Scientist: The nanobody covers a helical face, a bit of strand and a very acidic loop on a SpoVG family protein from Eubacteriales.

The target is MATTVAARIDRLNNDDSKTKAYATLTINDAFAIHGVRLIQGKNGLFASMPSRTVTNEQGETEYVPFANPITKEASDAVRTCLVNAYNEAVEAQSEFNDMLNSDIEEVPDEEEPLTQSM

The starting binder is QVQLQESGGGLVQAGGSLRLSCAASGSISGIRYRGWYRQAPGKQRELLASITRSGVPFYADSVKDRFTISRDNAKNTVYLQINSLKPEDTAVYYCNSHRKIGRRRRREYWGQGTQVTVSS

Computed backbone of the complex, before any changes:
């Protein structure tokens, strides 16, 4: 049975940080993983799973995810859907900014008289 | 043809909250953006917030942190939660939808508006 994944961008970061977005993953239309981050790494964007830190016996901090993909296929699917969702969100933000600046020509619905559509 | 119907407006005291709703019907498959505007007497219409089909919200700086847009796709309804209301938020609030028809061209659809009045 193939694993399906979907991503929803909850918030874009508009600063200079490496965290570009916060997201929620849905696995098999049945489970949600909240608090996923899309991080700009040196080799491109990657998904950072929600995690906790623990201190090992050597006093070193270890990163322990609450959930993570365990196959290459799942890892690739998660990254792909997150990157795609991120790119769509960035385009939508650009369009919102265009609407704020009145850079979009708004055309009333041609099947409704203009006097009804404001 | 797209029909939009706003509801949830009314009179509220400063500091209060309201949840506005916008139900959509008709030929809504292809609508990419749903958003909220407001217009106070004597002022130009102001874009407040929008939400994508996939649920990504955007806010004008003037209302960031006080307003929250959300959607329920099963009901074809978009919500605007407006908190910490101030008298200057008094306006008619309009729901809006766009269908992209070109690079910088959109077909627009508007509701009739719902009045929000905030008393001091």
């Amino acid at each position: 049975m193939a694993t399906t994944v979907a991503a929803r961008i909850d918030r874009l970061n508009n600063d200079d940080s490496k965290t570009k977005a916060y997201a929620t993953l849905t696995i098999n239309d049945a489970f949600a993983i909240h608090g996923v981050r899309l991080i700009q790494g040196k080799n491109g964007l990657f998904a950072s799973m929600p995690s906790r830190t623990v201190t090992n016996e050597q006093g070193e901090t270890e990163y322990v995810p609450f959930a993570n993909p365990i196959t290459k296929e799942a890892s690739d699917a998660v990254r792909t859907c997150l990157v795609n969702a991120y790119n769509e969100a960035v385009e939508a933000q650009s369009e919102f900014n265009d609407m704020l600046n009145s850079d979009i020509e708004e055309v009333p619905d041609e099947e409704e008289p203009l006097t009804q559509s404001m | 043809q797209v029909q939009l119907q706003e509801s949830g407006g009314g009179l509220v005291q400063a500091g209060g909250s309201l949840r506005l709703s916008c139900a959509a019907s008709g030929s809504i498959s292809g609508i990419r953006y749903r958003g909220w505007y407001r217009q106070a007497p004597g002022k130009q219409r102001e874009l407040l917030a929008s939400i994508t089909r996939s649920g990504v919200p955007f806010y004008a700086d003037s209302v960031k942190d006080r307003f929250t847009i959300s959607r329920d796709n099963a009901k074809n309804t978009v919500y605007l939660q407006i908190n910490s209301l101030k008298p200057e938020d008094t306006a008619v609030y309009y729901c809006n939808s766009h269908r992209k028809i070109g690079r910088r061209r959109r077909r627009e659809y508007w509701g009739q508006g719902t009045q929000v009045t905030v008393s001091s």

What holds them together?

Colleague: All structures and outcomes here are computed, with no experiment behind them. Numbering is sequential along each chain, not by an antibody scheme. The binder's framework Leu47 and CDR2 residues Ser50 and Phe58 gather around the target's helical Phe96, while its arginine-rich CDR3 follows the acidic loop.

Scientist: Would isoleucine in place of Thr52, with glutamine in place of Glu108, be a step backward for this binder?

Colleague: No, a predicted step forward, and this becomes the parent sequence. In CDR2, threonine only grazes target Ala92, whereas isoleucine rests against it and Glu88. In CDR3, glutamine stays beside target Glu106 without the like-charge repulsion, though a backbone hydrogen bond to Val107 goes. Either substitution could be responsible.

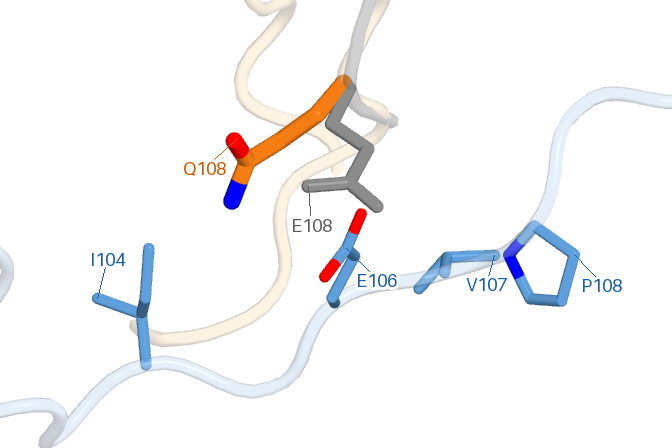
Glutamine in place of Glu108 near target Glu106 and Val107, with the old side chain gray, the new orange and the target blue. The close-ups each come from a single predicted structure, whose polar contacts are dashed; a bond that most other predictions lack is treated as absent in the text.

Scientist: Is threonine in place of Ile28 a gain, a loss or neutral?

Colleague: Neutral, as modelled. Neither side chain at this CDR1 position keeps contact with the target, and the parent sequence stands.

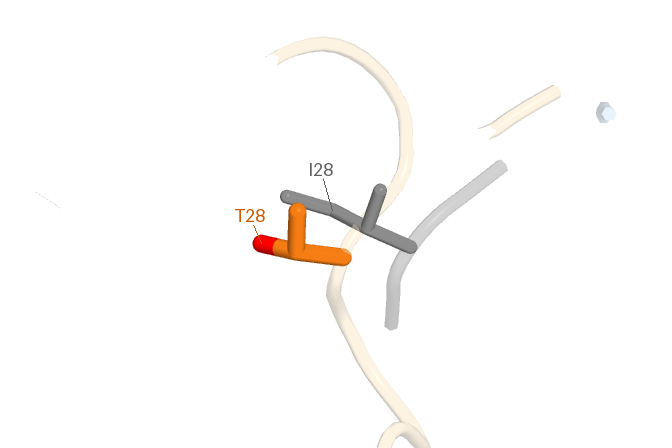
Threonine in place of Ile28, with no target residue close enough to draw.

Scientist: In what direction, if any, would asparagine in place of Tyr109 move binding?

Colleague: It is predicted to stay put. Both CDR3 side chains lie against target Asp109, and asparagine adds a hydrogen bond. Binder Arg99 also gains a salt bridge there, but such polar contacts may only repay the cost of displacing water. Tyrosine stays.

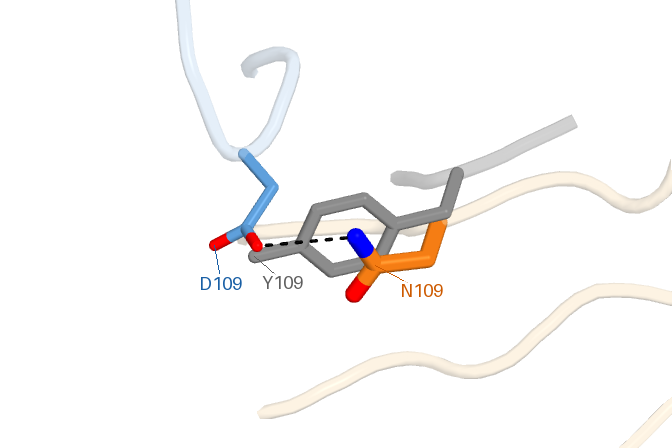
Asparagine in place of Tyr109 beside target Asp109.

Scientist: Does leucine in place of Ser50, with tryptophan in place of Tyr59, reduce affinity?

Colleague: Yes, predicted affinity falls, so neither is kept. Leucine retains serine's contact with target Phe96 and also reaches Met99, while either aromatic at CDR2 position 59 merely brushes Phe96. Binder Lys100 leaves target Glu95. The added bulk may fit poorly, but this round can't separate the substitutions.

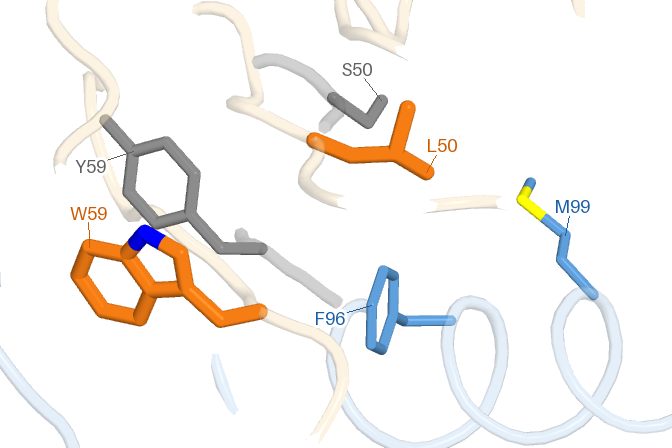
Leucine in place of Ser50 and tryptophan in place of Tyr59, near target Phe96 and Met99.

Scientist: Does aspartate in place of Tyr59, with glutamate in place of Arg104, weaken the interaction?

Colleague: Yes, the modelled interaction weakens, and both are dropped. Position 59 stays marginal, but CDR3 position 104 loses its backbone hydrogen bond to target Glu105, and binder Lys100 loses its salt bridge to target Glu91. Added negative charge plausibly suits this acidic surface badly.

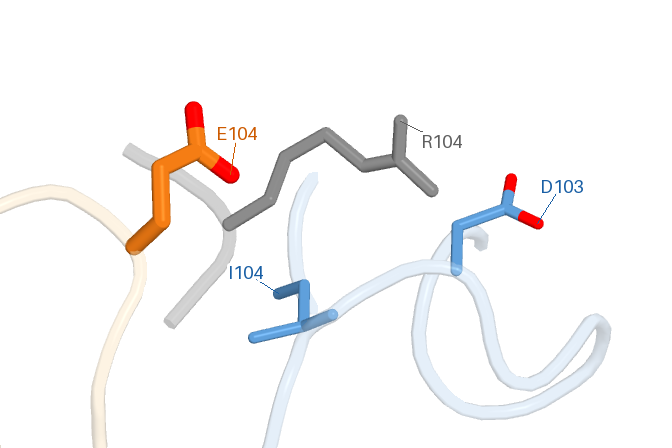
Glutamate in place of Arg104 near target Asp103 and Ile104.

Scientist: Would threonine in place of Val56 set the binder back?

Colleague: No, it is a predicted advance and joins the parent sequence. In CDR2, valine just skims Ile9 on the target's strand. Threonine is similar in size, but settles against Ile9 and hydrogen-bonds to its backbone, so the hydroxyl probably explains the gain.

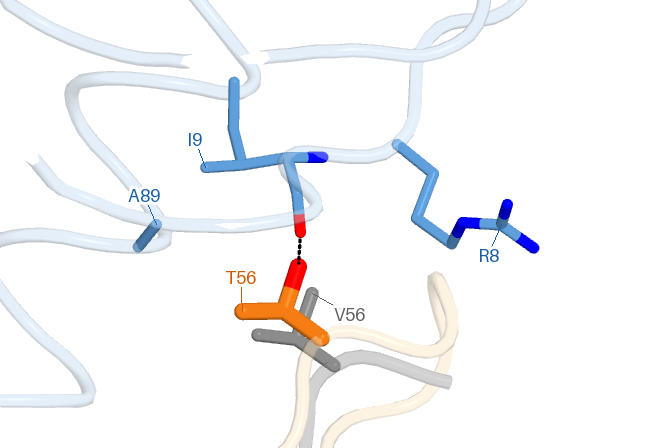
Threonine in place of Val56 near target Arg8, Ile9 and Ala89.

Scientist: How would you label lysine in place of Arg32 with valine in place of Thr56: gain, loss or neutral?

Colleague: Neutral in the predictions, so the parent sequence holds. Arginine in CDR1 forms salt bridges with target Glu91 and Glu95, lysine only with Glu91. Valine gives up the bond to target Ile9. Since valine alone fares worse than threonine, lysine may be compensating.

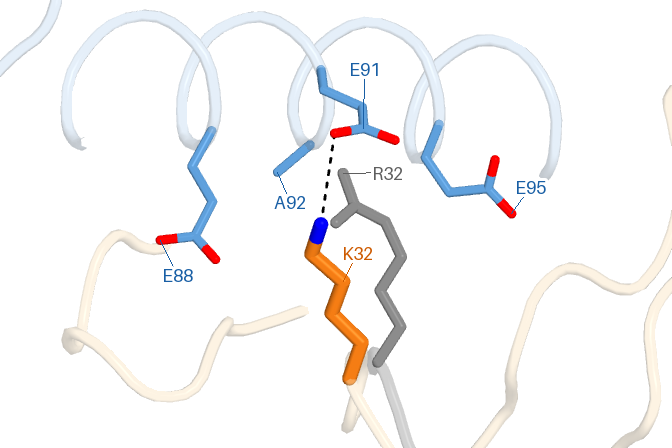
Lysine in place of Arg32 near target Glu91 and Glu95.

Scientist: Which way, if any, does binding move with aspartate in place of both Ser50 and Thr56?

Colleague: Sharply downward, by prediction, and the pair is discarded. The original residues meet target Phe96 and Ile9, but the variant can't be placed reliably, so its contacts are unknown. Burying charges against nonpolar residues could be the trouble.

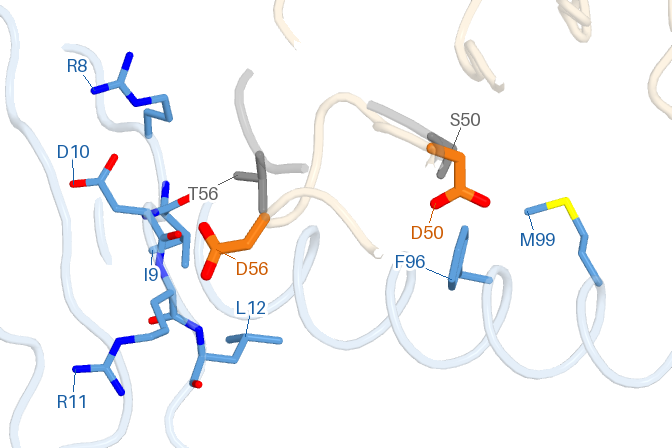
Aspartate in place of Ser50 and Thr56, laid onto the earlier design's pose near target Ile9 and Phe96.

Scientist: Does aspartate in place of Ser50, with glutamine in place of Arg104, lower affinity?

Colleague: No, expected affinity is about the same, and neither is adopted. Aspartate still meets target Phe96. Glutamine keeps the backbone bond to target Glu105, while losing arginine's salt bridge to Asp98 and hydrogen bond to Asp103. That tolerance points to position 56, or the pairing, as the previous round's problem.

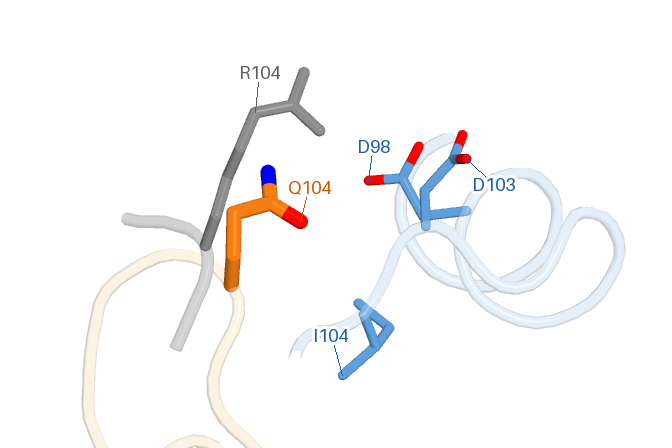
Glutamine in place of Arg104 near target Asp98, Asp103 and Ile104.

Scientist: Does isoleucine in place of Thr56 loosen the interaction?

Colleague: Yes, it is predicted to, so threonine remains. Isoleucine touches target Ile9 and Ala89 but has no hydroxyl for the strand's backbone. Extra nonpolar contact apparently can't replace that bond.

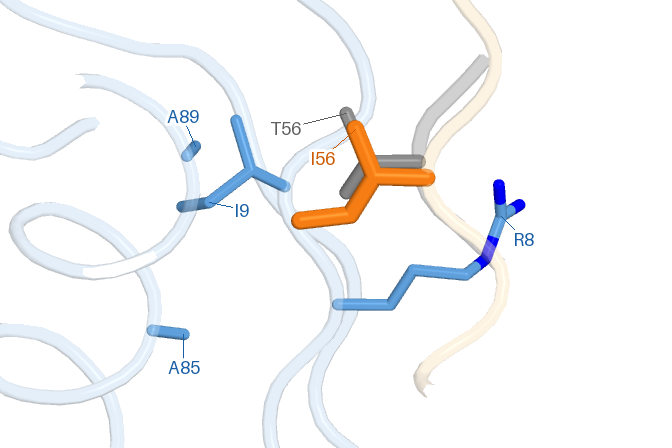
Isoleucine in place of Thr56 near target Ile9 and Ala89.

Scientist: Would lysine in place of Arg32, alone, be a step backward?

Colleague: No, a computed step forward, and it enters the parent sequence. Lysine keeps the bridge to target Glu91 and releases Glu95, which now hydrogen-bonds to binder His98. Binder Phe58 gains target Ala89, and binder Arg104 bridges to target Asp103, though binder Lys100 loses its bridge. The benefit may come from these rearranged neighbours.

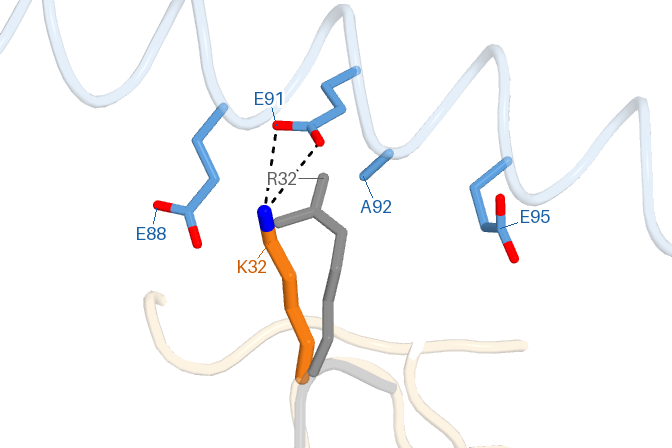
Lysine in place of Arg32 among target Glu88, Glu91, Ala92 and Glu95.

Scientist: On this parent sequence, is threonine in place of Ile28 a gain, a loss or neutral?

Colleague: Predicted neutral again, and not retained. Some CDR3 contacts shift, but neither residue at position 28 engages the target steadily.

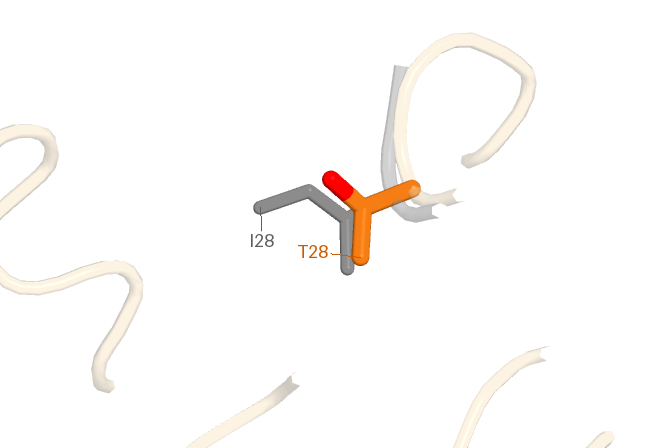
Threonine in place of Ile28, with no target residue within drawing range.

Scientist: Where would leucine in place of Phe58, with lysine in place of Arg105, take binding?

Colleague: Downward, as modelled, so both are left behind. Leucine keeps target Ala92, Gln93 and Phe96 but loses Ala89. In CDR3, lysine touches target Glu105 and Val107 just as arginine does, which casts suspicion on leucine.

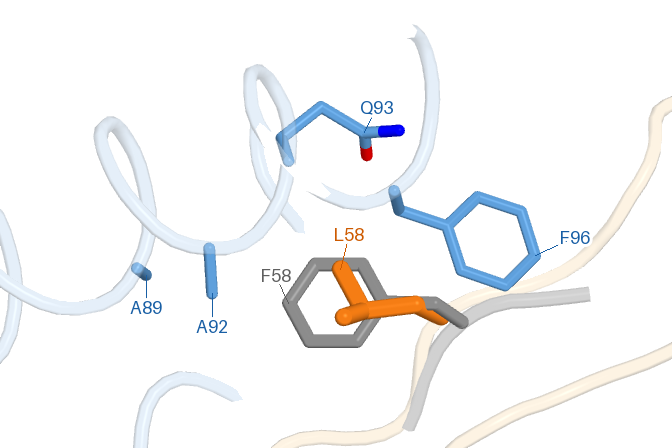
Leucine in place of Phe58 near target Ala89, Ala92, Gln93 and Phe96.

Scientist: Does leucine in place of Phe58 reduce affinity by itself?

Colleague: Yes, computed affinity drops, and phenylalanine stays. Target Ala89 is lost again, as are the links from binder His98 to target Glu95 and binder Arg106 to target Asp98. Other contacts with Glu95 form, but the broad aromatic ring seems to cover the helix better.

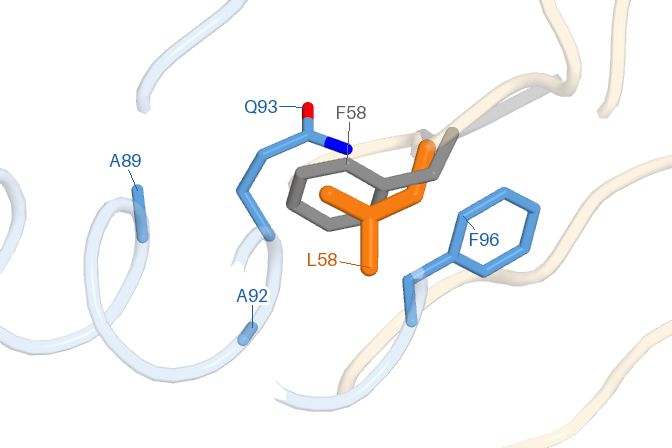
Leucine in place of Phe58, alone, beside target Ala89, Ala92, Gln93 and Phe96.

Scientist: Does asparagine in place of Arg107 weaken the interaction?

Colleague: No, the predicted interaction is essentially unaffected, and the parent sequence is unchanged. This CDR3 arginine hydrogen-bonds to the backbone of target Pro108 and lies along Asp109 and Glu110, whereas asparagine only grazes Val107 and Pro108. Those arginine contacts appear dispensable.

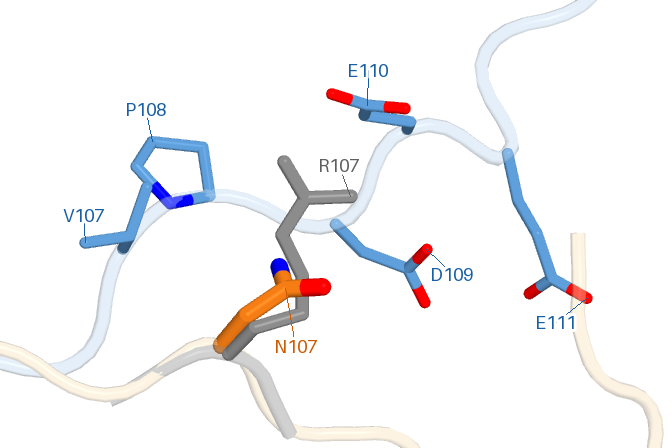
Asparagine in place of Arg107 near target Val107 through Glu111.

Scientist: Would tryptophan in place of Thr56 be a setback?

Colleague: Yes, predicted binding worsens greatly, so it is rejected. Tryptophan spreads over target Ile9, Asp10 and Arg11 without threonine's bond to the backbone, and binder Phe58 loses target Ala89. The ring probably crowds a site suited to something small.

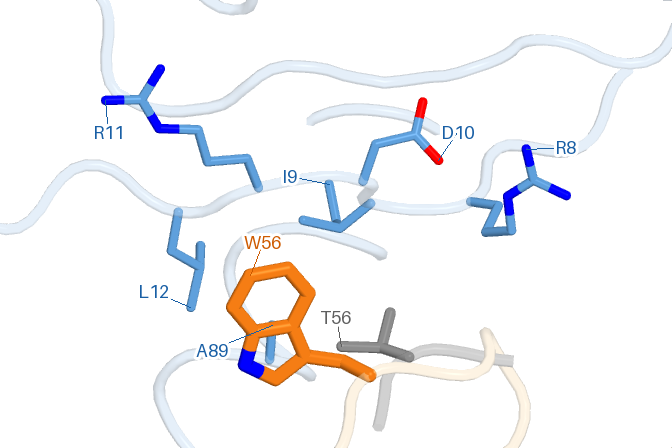
Tryptophan in place of Thr56 near target Ile9, Asp10, Arg11 and Ala89.

Scientist: Which design comes out best?

Colleague: The one carrying Lys32, Ile52, Thr56 and Gln108, which has a confidently modelled interface and is predicted to bind far better than the start.

Its sequence is QVQLQESGGGLVQAGGSLRLSCAASGSISGIKYRGWYRQAPGKQRELLASIIRSGTPFYADSVKDRFTISRDNAKNTVYLQINSLKPEDTAVYYCNSHRKIGRRRRRQYWGQGTQVTVSS

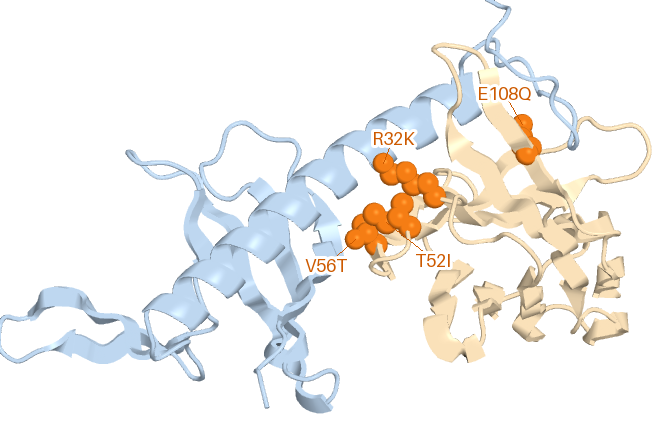
The final complex, with the target pale blue, the binder pale orange and side chains that differ from the start as orange spheres.

Scientist: So what does this target want from a binder?

Colleague: The predictions favor nonpolar cover for its helix, with aromatic Phe58 alongside Leu47 on the binder, and a small hydrogen-bonding threonine at 56 against its strand. They prefer lysine to arginine at 32, facing target Glu91. Nonpolar Ile52 and uncharged Gln108 are favored as a pair. A basic CDR3 follows the acidic loop, with binder Arg106 supplying backbone bonds and salt bridges, though not every arginine there seems essential. The predictions argue against shrinking Phe58 to leucine or putting anything bulky or purely nonpolar at 56. Less certainly, since those substitutions come in pairs, they disfavor acids at 56, acids at 59 and 104 together, and extra bulk at 50 and 59 together.